Client: The target is bacterial hemerythrin: MAFFNWEDSFSVGIQEIDMQHQKLVQLLNELYEAMKAGKGNDAVGKILNGMVQYTVSHFATEERYMKLHNYPDFATHKQEHDSLTKQVVDLQEQFKTGQAALSMKVGNFLKGWLVNHISGTDMKYSPYLRAKGMK

The starting nanobody is: QVKLQESGGGLVQPGESLTLSCAVSVRSGRLVYMGWYRQAPGKQREMVASIEVDRPPEYLDSVKGRFTVSRDNTKNTVKLQMNSLKPEDTAIYYCNAELAKSFIRASYWGQGTQVTVSS

This is the structural model for those sequences.
């Protein structure tokens, strides 16, 4: 039973990006299951680190395509990427220093963090990038 | 503090070549992206060529085959070789760099260098 189920309505219609979004969903579910299973901070921390690293790589991919095709709202989109990255990196640091424990509140934060970006902000570039030939 | 310095612009005839250079002073962080952008009067700034770590160079379709971007990692310098220049290549050319530090890729811009191809 997954914490977050991928739905076709989350697709931006671009295969590489959709696959990366699904990978982020997979990583979120792995983190949630590790927290539910009561795994130690080292094991949960490794999953969170992997999610952060994949997030950075994924955002770089989106930004590359937006820059390549001169997406008009690129600067605003990057500001959201930077904000989202700072939020999850701050969480990672709080976890490393023992100032945060993983909980359902953290899980819900990460789910909202991912869903709001994918289904909101990323959807805005879909018609533009698809008109430039991306599929 | 990160500083970008472009050089190599100028006035040329159609069909001629120019090499633009951009030196990036890096104090901390890892230089992960360098790109050249251009802006003609009254138009939006557009990406012309870029190099990102672990990926092949990318080019604007209208310059592909004429322009070549390269990076000298020992000097933190990116170059844009512009061959077969056309009047429509006339623009201010800007260097852009992204430095990765603590997972944030901060973006920095140069002041630009004018390229004018006479008609």
């Amino acid at each position: 039973m997954a914490f977050f189920n991928w739905e076709d309505s989350f697709s931006v219609g671009i295969q590489e990006i959709d696959m990366q979004h699904q990978k982020l969903v997979q990583l979120l579910n792995e983190l949630y299951e590790a927290m539910k299973a009561g795994k130690g901070n080292d094991a949960v921390g490794k999953i969170l680190n992997g999610m952060v690293q994949y997030t950075v790589s994924h955002f770089a991919t989106e930004e590359r395509y937006m820059k390549l095709h001169n997406y008009p709202d690129f600067a605003t989109h990057k500001q959201e990427h930077d904000s989202l990255t700072k939020q999850v990196v701050d969480l990672q640091e709080q976890f490393k220093t023992g100032q945060a424990a993983l909980s359902m509140k953290v899980g819900n934060f990460l789910k909202g963090w991912l869903v709001n970006h994918i289904s909101g902000t990323d959807m805005k570039y879909s018609p533009y990038l698809r008109a430039k030939g991306m599929k | 503090q990160v500083k970008l310095q472009e050089s190599g612009g100028g006035l040329v005839q159609p069909g001629e070549s120019l090499t633009l250079s951009c030196a990036v002073s890096v104090r901390s962080g890892r230089l992960v992206y360098m790109g050249w952008y251009r802006q003609a009067p009254g138009k939006q700034r557009e990406m012309v060529a870029s190099i990102e770590v672990d990926r092949p160079p990318e080019y604007l379709d209208s310059v592909k085959g004429r322009f070549t971007v390269s990076r000298d990692n020992t000097k933190n310098t990116v170059k844009l070789q512009m061959n077969s220049l056309k009047p429509e290549d006339t623009a201010i050319y800007y260097c852009n760099a992204e430095l990765a530090k603590s997972f944030i890729r901060a973006s920095y811009w140069g002041q630009g260098t004018q390229v004018t191809v006479s008609s």

Consultant: None of these binders has been made or assayed; structures and binding effects alike are predictions.

Client: Numbering the nanobody sequentially, what about Y to F at position 33 and R to E at position 55?

Consultant: Predicted affinity is much lower. Originally, Y33 rests against target K67, and R55 against the similarly charged target R64. An acid looks suitable there, but this design has no reliable pose to explain the drop.

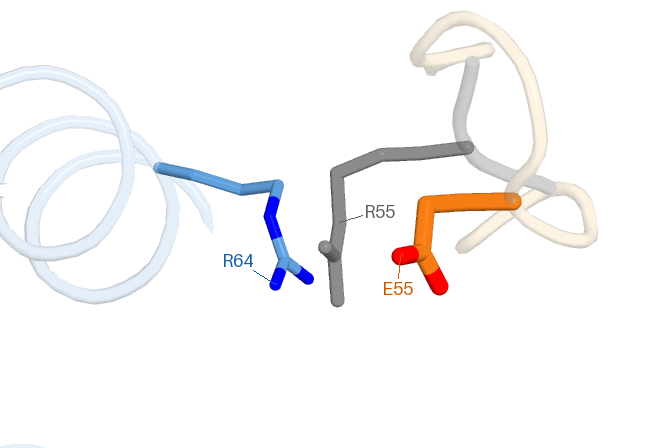
R to E at position 55 near target R64, with the old side chain gray, the new orange and the target blue. Each close-up shows one of several predicted models, with close polar atoms joined by dashes; only those that persist from model to model count as bonds in the text.

Client: And V to L at position 32 with E to I at position 58?

Consultant: Predicted affinity is much higher, and this becomes the working design. In CDR1, L32 reaches target V56 and A60, where valine had no stable contact. In CDR2, I58 lies against target R64, Y65 and L68, a patch glutamate only grazed. Better nonpolar contact probably helps, but the binder also shifts, and neither edit is isolated.

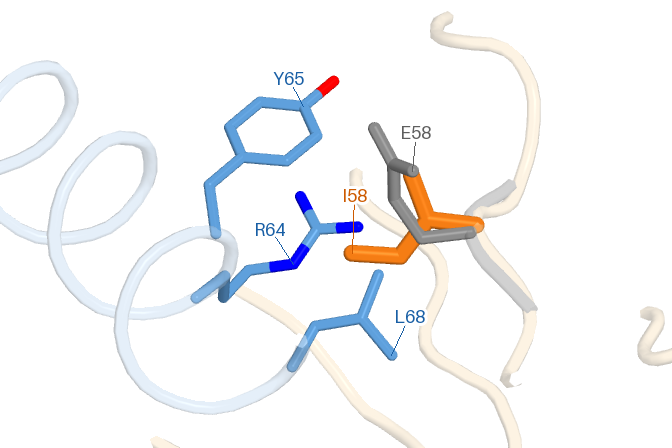
E to I at position 58 near target R64, Y65 and L68, with the old binder superimposed on the new pose.

Client: E to N at position 52 and E to Y at position 98?

Consultant: Predicted affinity falls sharply. The edits remove the acids pairing with target R64 and K67, respectively. With no dependable pose, their effects cannot be separated.

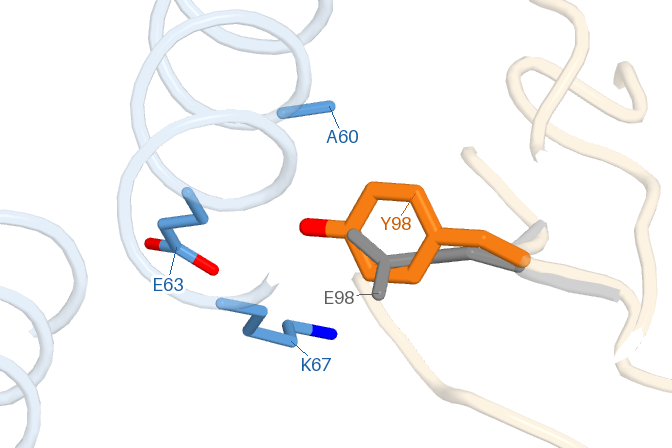
E to Y at position 98, overlaid on the earlier pose near target A60, E63 and K67.

Client: I to D at position 58 and Y to V at position 59?

Consultant: The design has far lower predicted affinity and no convincing placement. Aspartate probably suits target Y65 and L68 poorly, while the replaced Y59 only skims L68.

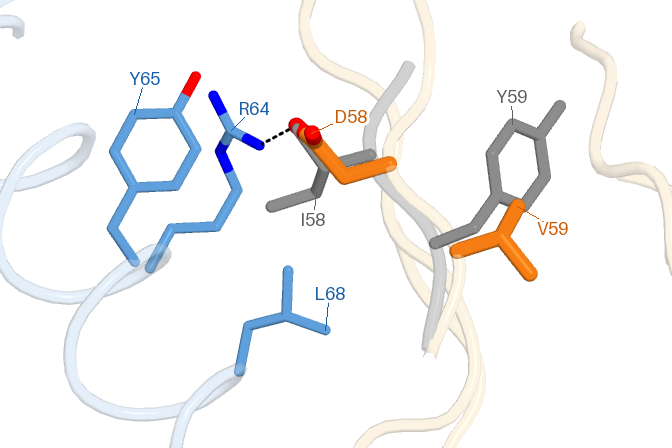
I to D at position 58 and Y to V at position 59, near target R64, Y65 and L68.

Client: What about I to V at position 58 with Y to F at position 59?

Consultant: Predicted affinity is lower. V58 keeps target Y65 but loses R64 and L68, while F59 brushes the target as tyrosine did. Isoleucine's extra reach seems useful.

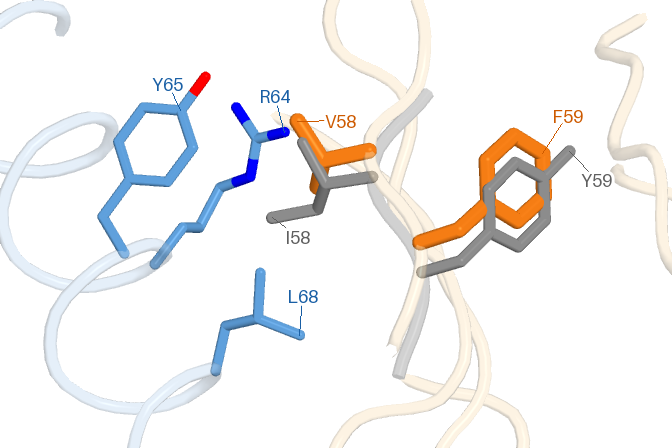
I to V at position 58 and Y to F at position 59, near target R64, Y65 and L68.

Client: Y to S at position 33 and I to P at position 51?

Consultant: Predicted affinity is much lower, without a trustworthy pose. Serine lacks the ring that covers target A60 and R64. I51 hardly meets the target, but proline could distort CDR2.

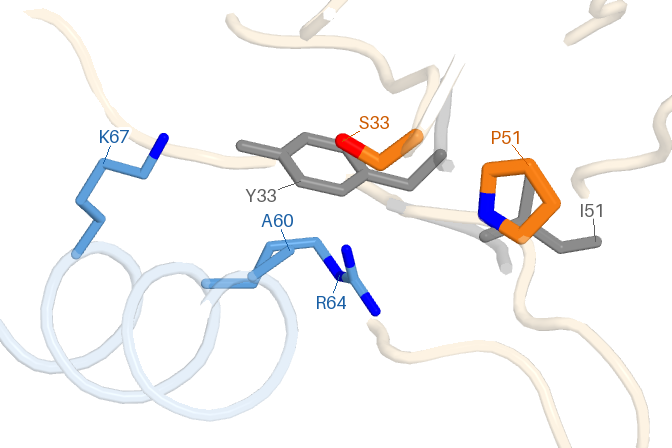
Y to S at position 33 and I to P at position 51, near target A60, R64 and K67.

Client: I to D at position 51 and F to W at position 103?

Consultant: Predicted affinity is about unchanged, so neither edit is kept. Position 51 loses only a marginal contact. In CDR3, W103 retains target V52 and V89, trades Q53 and V56 for T55, T85 and V88, and hydrogen bonds to Q92. Hydrogen bonds lost elsewhere may offset these gains.

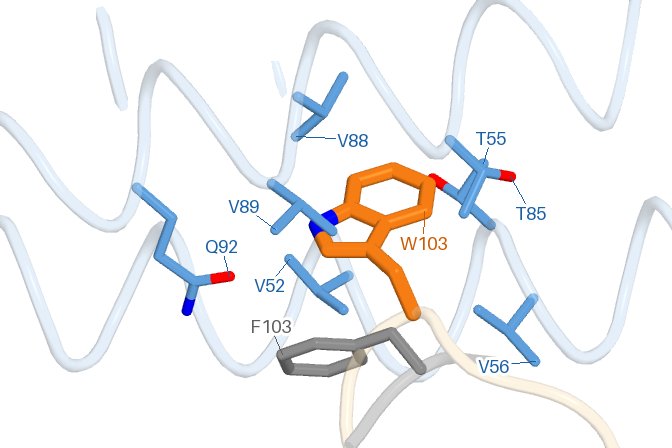
F to W at position 103, near target V52, V89 and Q92.

Client: I to L at position 58 and F to K at position 103?

Consultant: These lower the predicted affinity. L58 keeps isoleucine's partners. K103 forms a salt bridge with target D90 but leaves V52, Q53 and V56, suggesting the charge pair cannot replace the ring's packing.

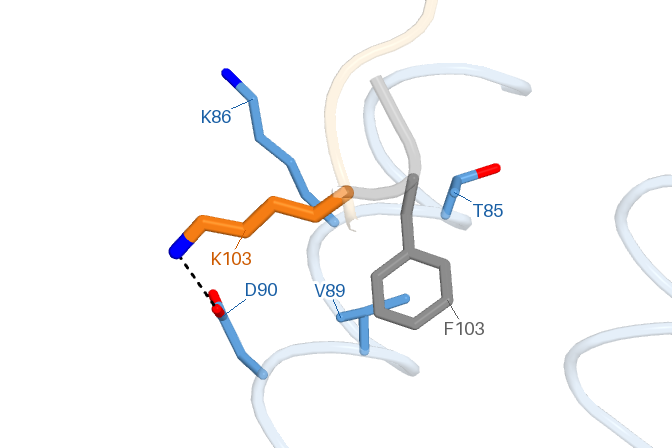
F to K at position 103 near target K86, V89 and D90, with the old binder superimposed on the new pose.

Client: L to Y at position 32 and Y to I at position 33?

Consultant: Predicted affinity drops steeply. Both positions lose target A60, position 33 loses its hydrogen bond to target K67, and binder R30 loses its bonds to target Q53 and S57. CDR1 apparently fits the helix less well.

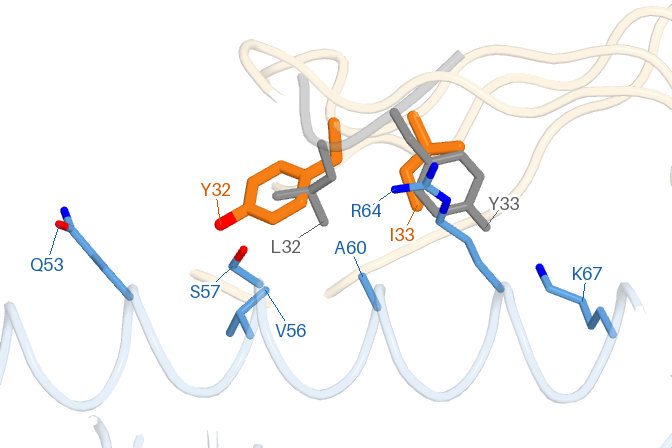
L to Y at position 32 and Y to I at position 33, near target V56, A60 and R64.

Client: I to Y at position 58 and R to D at position 105?

Consultant: Predicted affinity is far lower, and the pose is uncertain. In CDR3, R105 pairs with target E63 and D82, which would probably repel aspartate. Tyrosine may also crowd the patch that I58 fills.

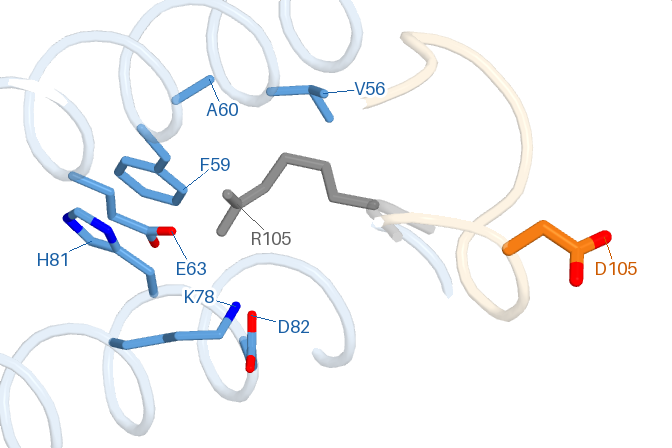
R to D at position 105, overlaid on the earlier pose near target E63 and D82.

Client: R to G at position 55 and E to Y at position 98?

Consultant: Predicted affinity is higher, and both edits enter the working design. G55 gives up a salt bridge to target E16. Y98 gives up one to target K67, but lies across A60, E63 and K67 and hydrogen bonds to E63, plausibly relieving repulsion between acids. Its earlier pairing with N52 fared badly, so context seems to matter.

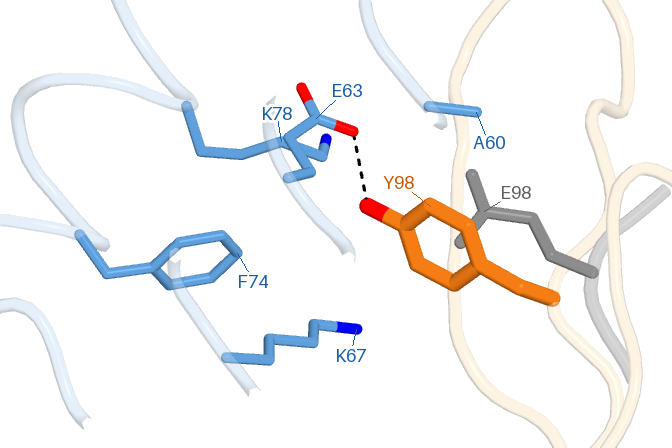
E to Y at position 98, near target A60, E63 and K67.

Client: S to V at position 50 and F to G at position 103?

Consultant: Predicted affinity is much lower. V50 loses serine's hydrogen bonds to target R64, and G103 loses target V52, V56 and V89. The binder shifts, bringing V50 to target M19, perhaps because both anchors are gone.

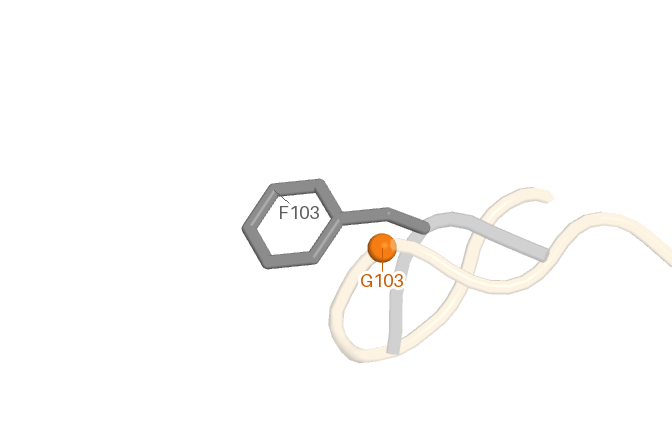
F to G at position 103, with the old binder superimposed on the new pose and no target residue near enough to draw.

Client: S to W at position 50 and Y to K at position 98?

Consultant: The result is far lower predicted affinity, with no credible pose. Tryptophan may be too bulky beside target R64, and lysine puts positive charge where the ring met target K67.

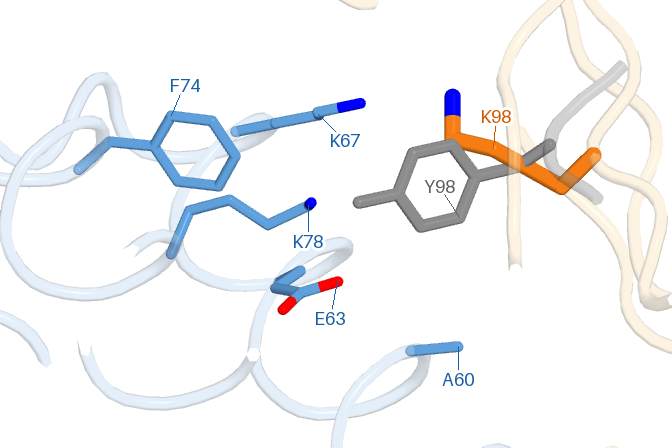
Y to K at position 98, overlaid on the earlier pose near target E63 and K67.

Client: E to N at position 52 and R to T at position 105?

Consultant: Predicted affinity is lower. N52 still touches target R64 but loses that salt bridge and the hydrogen bond to T61. T105 bonds to target K78 but no longer reaches E63 or D82. The missing charge pairs are a likely cause.

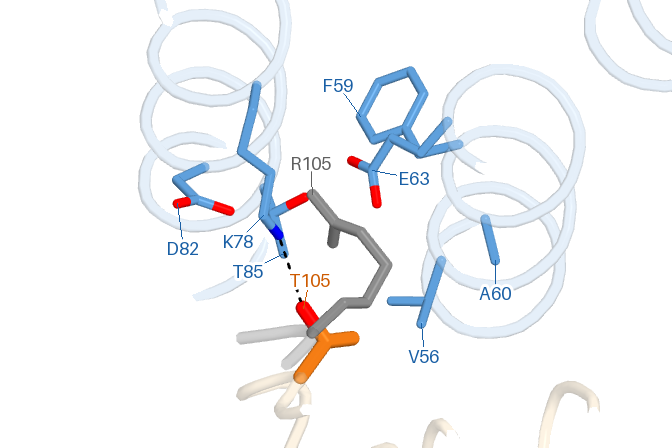
R to T at position 105, near target E63, K78 and D82.

Client: L to G at position 32 and Y to F at position 59?

Consultant: Predicted affinity falls a long way, leaving no reliable pose. Glycine removes the side chain touching target V56 and A60 and may loosen CDR1. That seems likelier to matter than the edit at peripheral position 59.

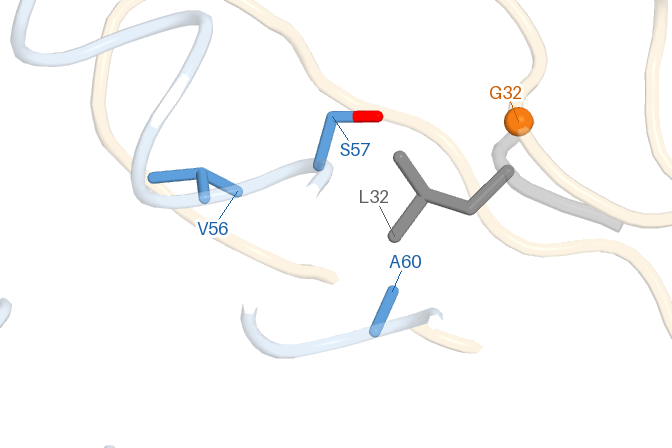
L to G at position 32, near target V56, S57 and A60.

Client: I to T at position 104 and R to D at position 105?

Consultant: Predicted affinity is much lower. I104 leans on target D82, and R105 pairs with both that acid and target E63. The new pose is unresolved, but charge repulsion is again plausible.

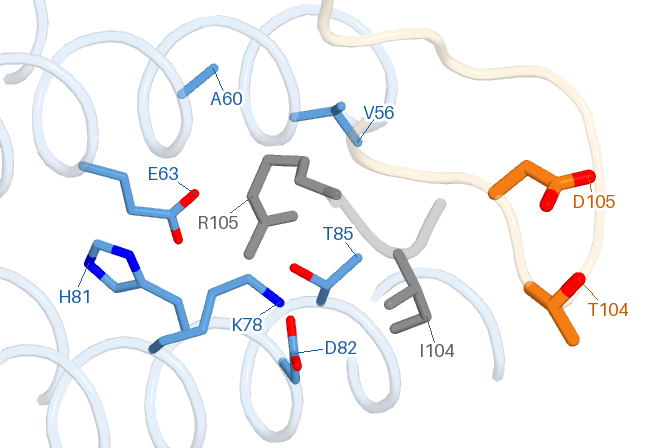
I to T at position 104 and R to D at position 105, overlaid on the earlier pose near target E63 and D82.

Client: L to R at position 32 and F to Y at position 103?

Consultant: This pair has far lower predicted affinity and no clear placement. Both original residues touch nonpolar surface around target V56, where a charge or hydroxyl may be costly to bury.

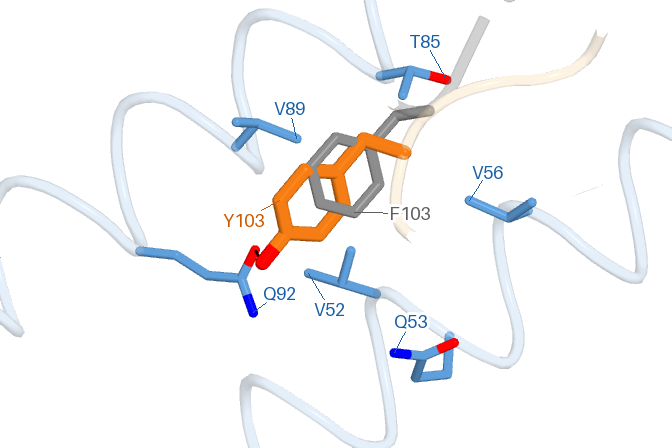
F to Y at position 103, near target V52, V56 and V89.

Client: Y to N at position 98 and R to T at position 105?

Consultant: Predicted affinity is much lower. N98 loses the ring's contacts with target A60, E63 and K67, and T105 loses arginine's salt bridges. The drop exceeds that of the other T105 design, hinting that Y98 contributes.

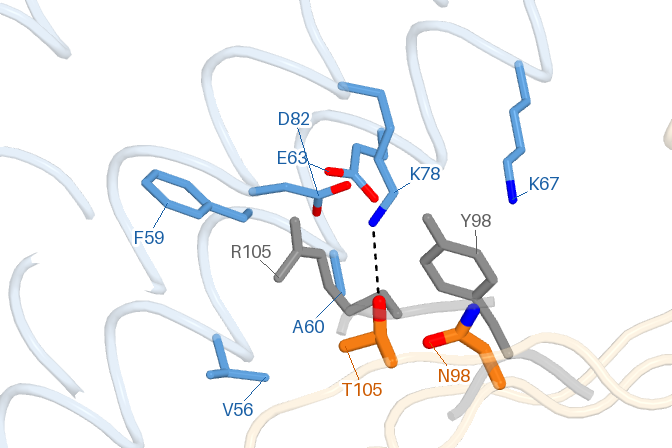
Y to N at position 98 and R to T at position 105, near target E63, K67 and D82.

Client: Which design is best overall?

Consultant: The working design carrying L32, G55, I58 and Y98, with a confidently modelled interface and far higher predicted affinity than the start: QVKLQESGGGLVQPGESLTLSCAVSVRSGRLLYMGWYRQAPGKQREMVASIEVDGPPIYLDSVKGRFTVSRDNTKNTVKLQMNSLKPEDTAIYYCNAYLAKSFIRASYWGQGTQVTVSS

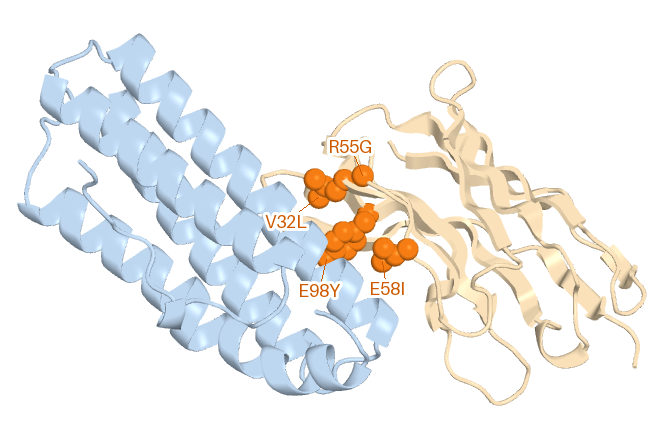
The final complex, with the target pale blue, the binder pale orange and the changed side chains as orange spheres.

Client: What does this target want from a binder?

Consultant: The predictions favor nonpolar side chains fitted to its helices: binder L32 on target V56 and A60, binder I58 on target Y65 and L68, and binder F103 among the target's valines, where tryptophan also appears tolerated. Binder tyrosines 33 and 98 cover target A60 and nearby charged side chains.

They also favor matched polar partners: binder R105 for target E63 and D82, binder E52 and small S50 for target R64, and binder R30 for target Q53 and S57. They disfavor charges on the nonpolar patches, an acid at position 105, and shrinking the main packing residues. Because the edits come in pairs, each single-position preference remains an inference.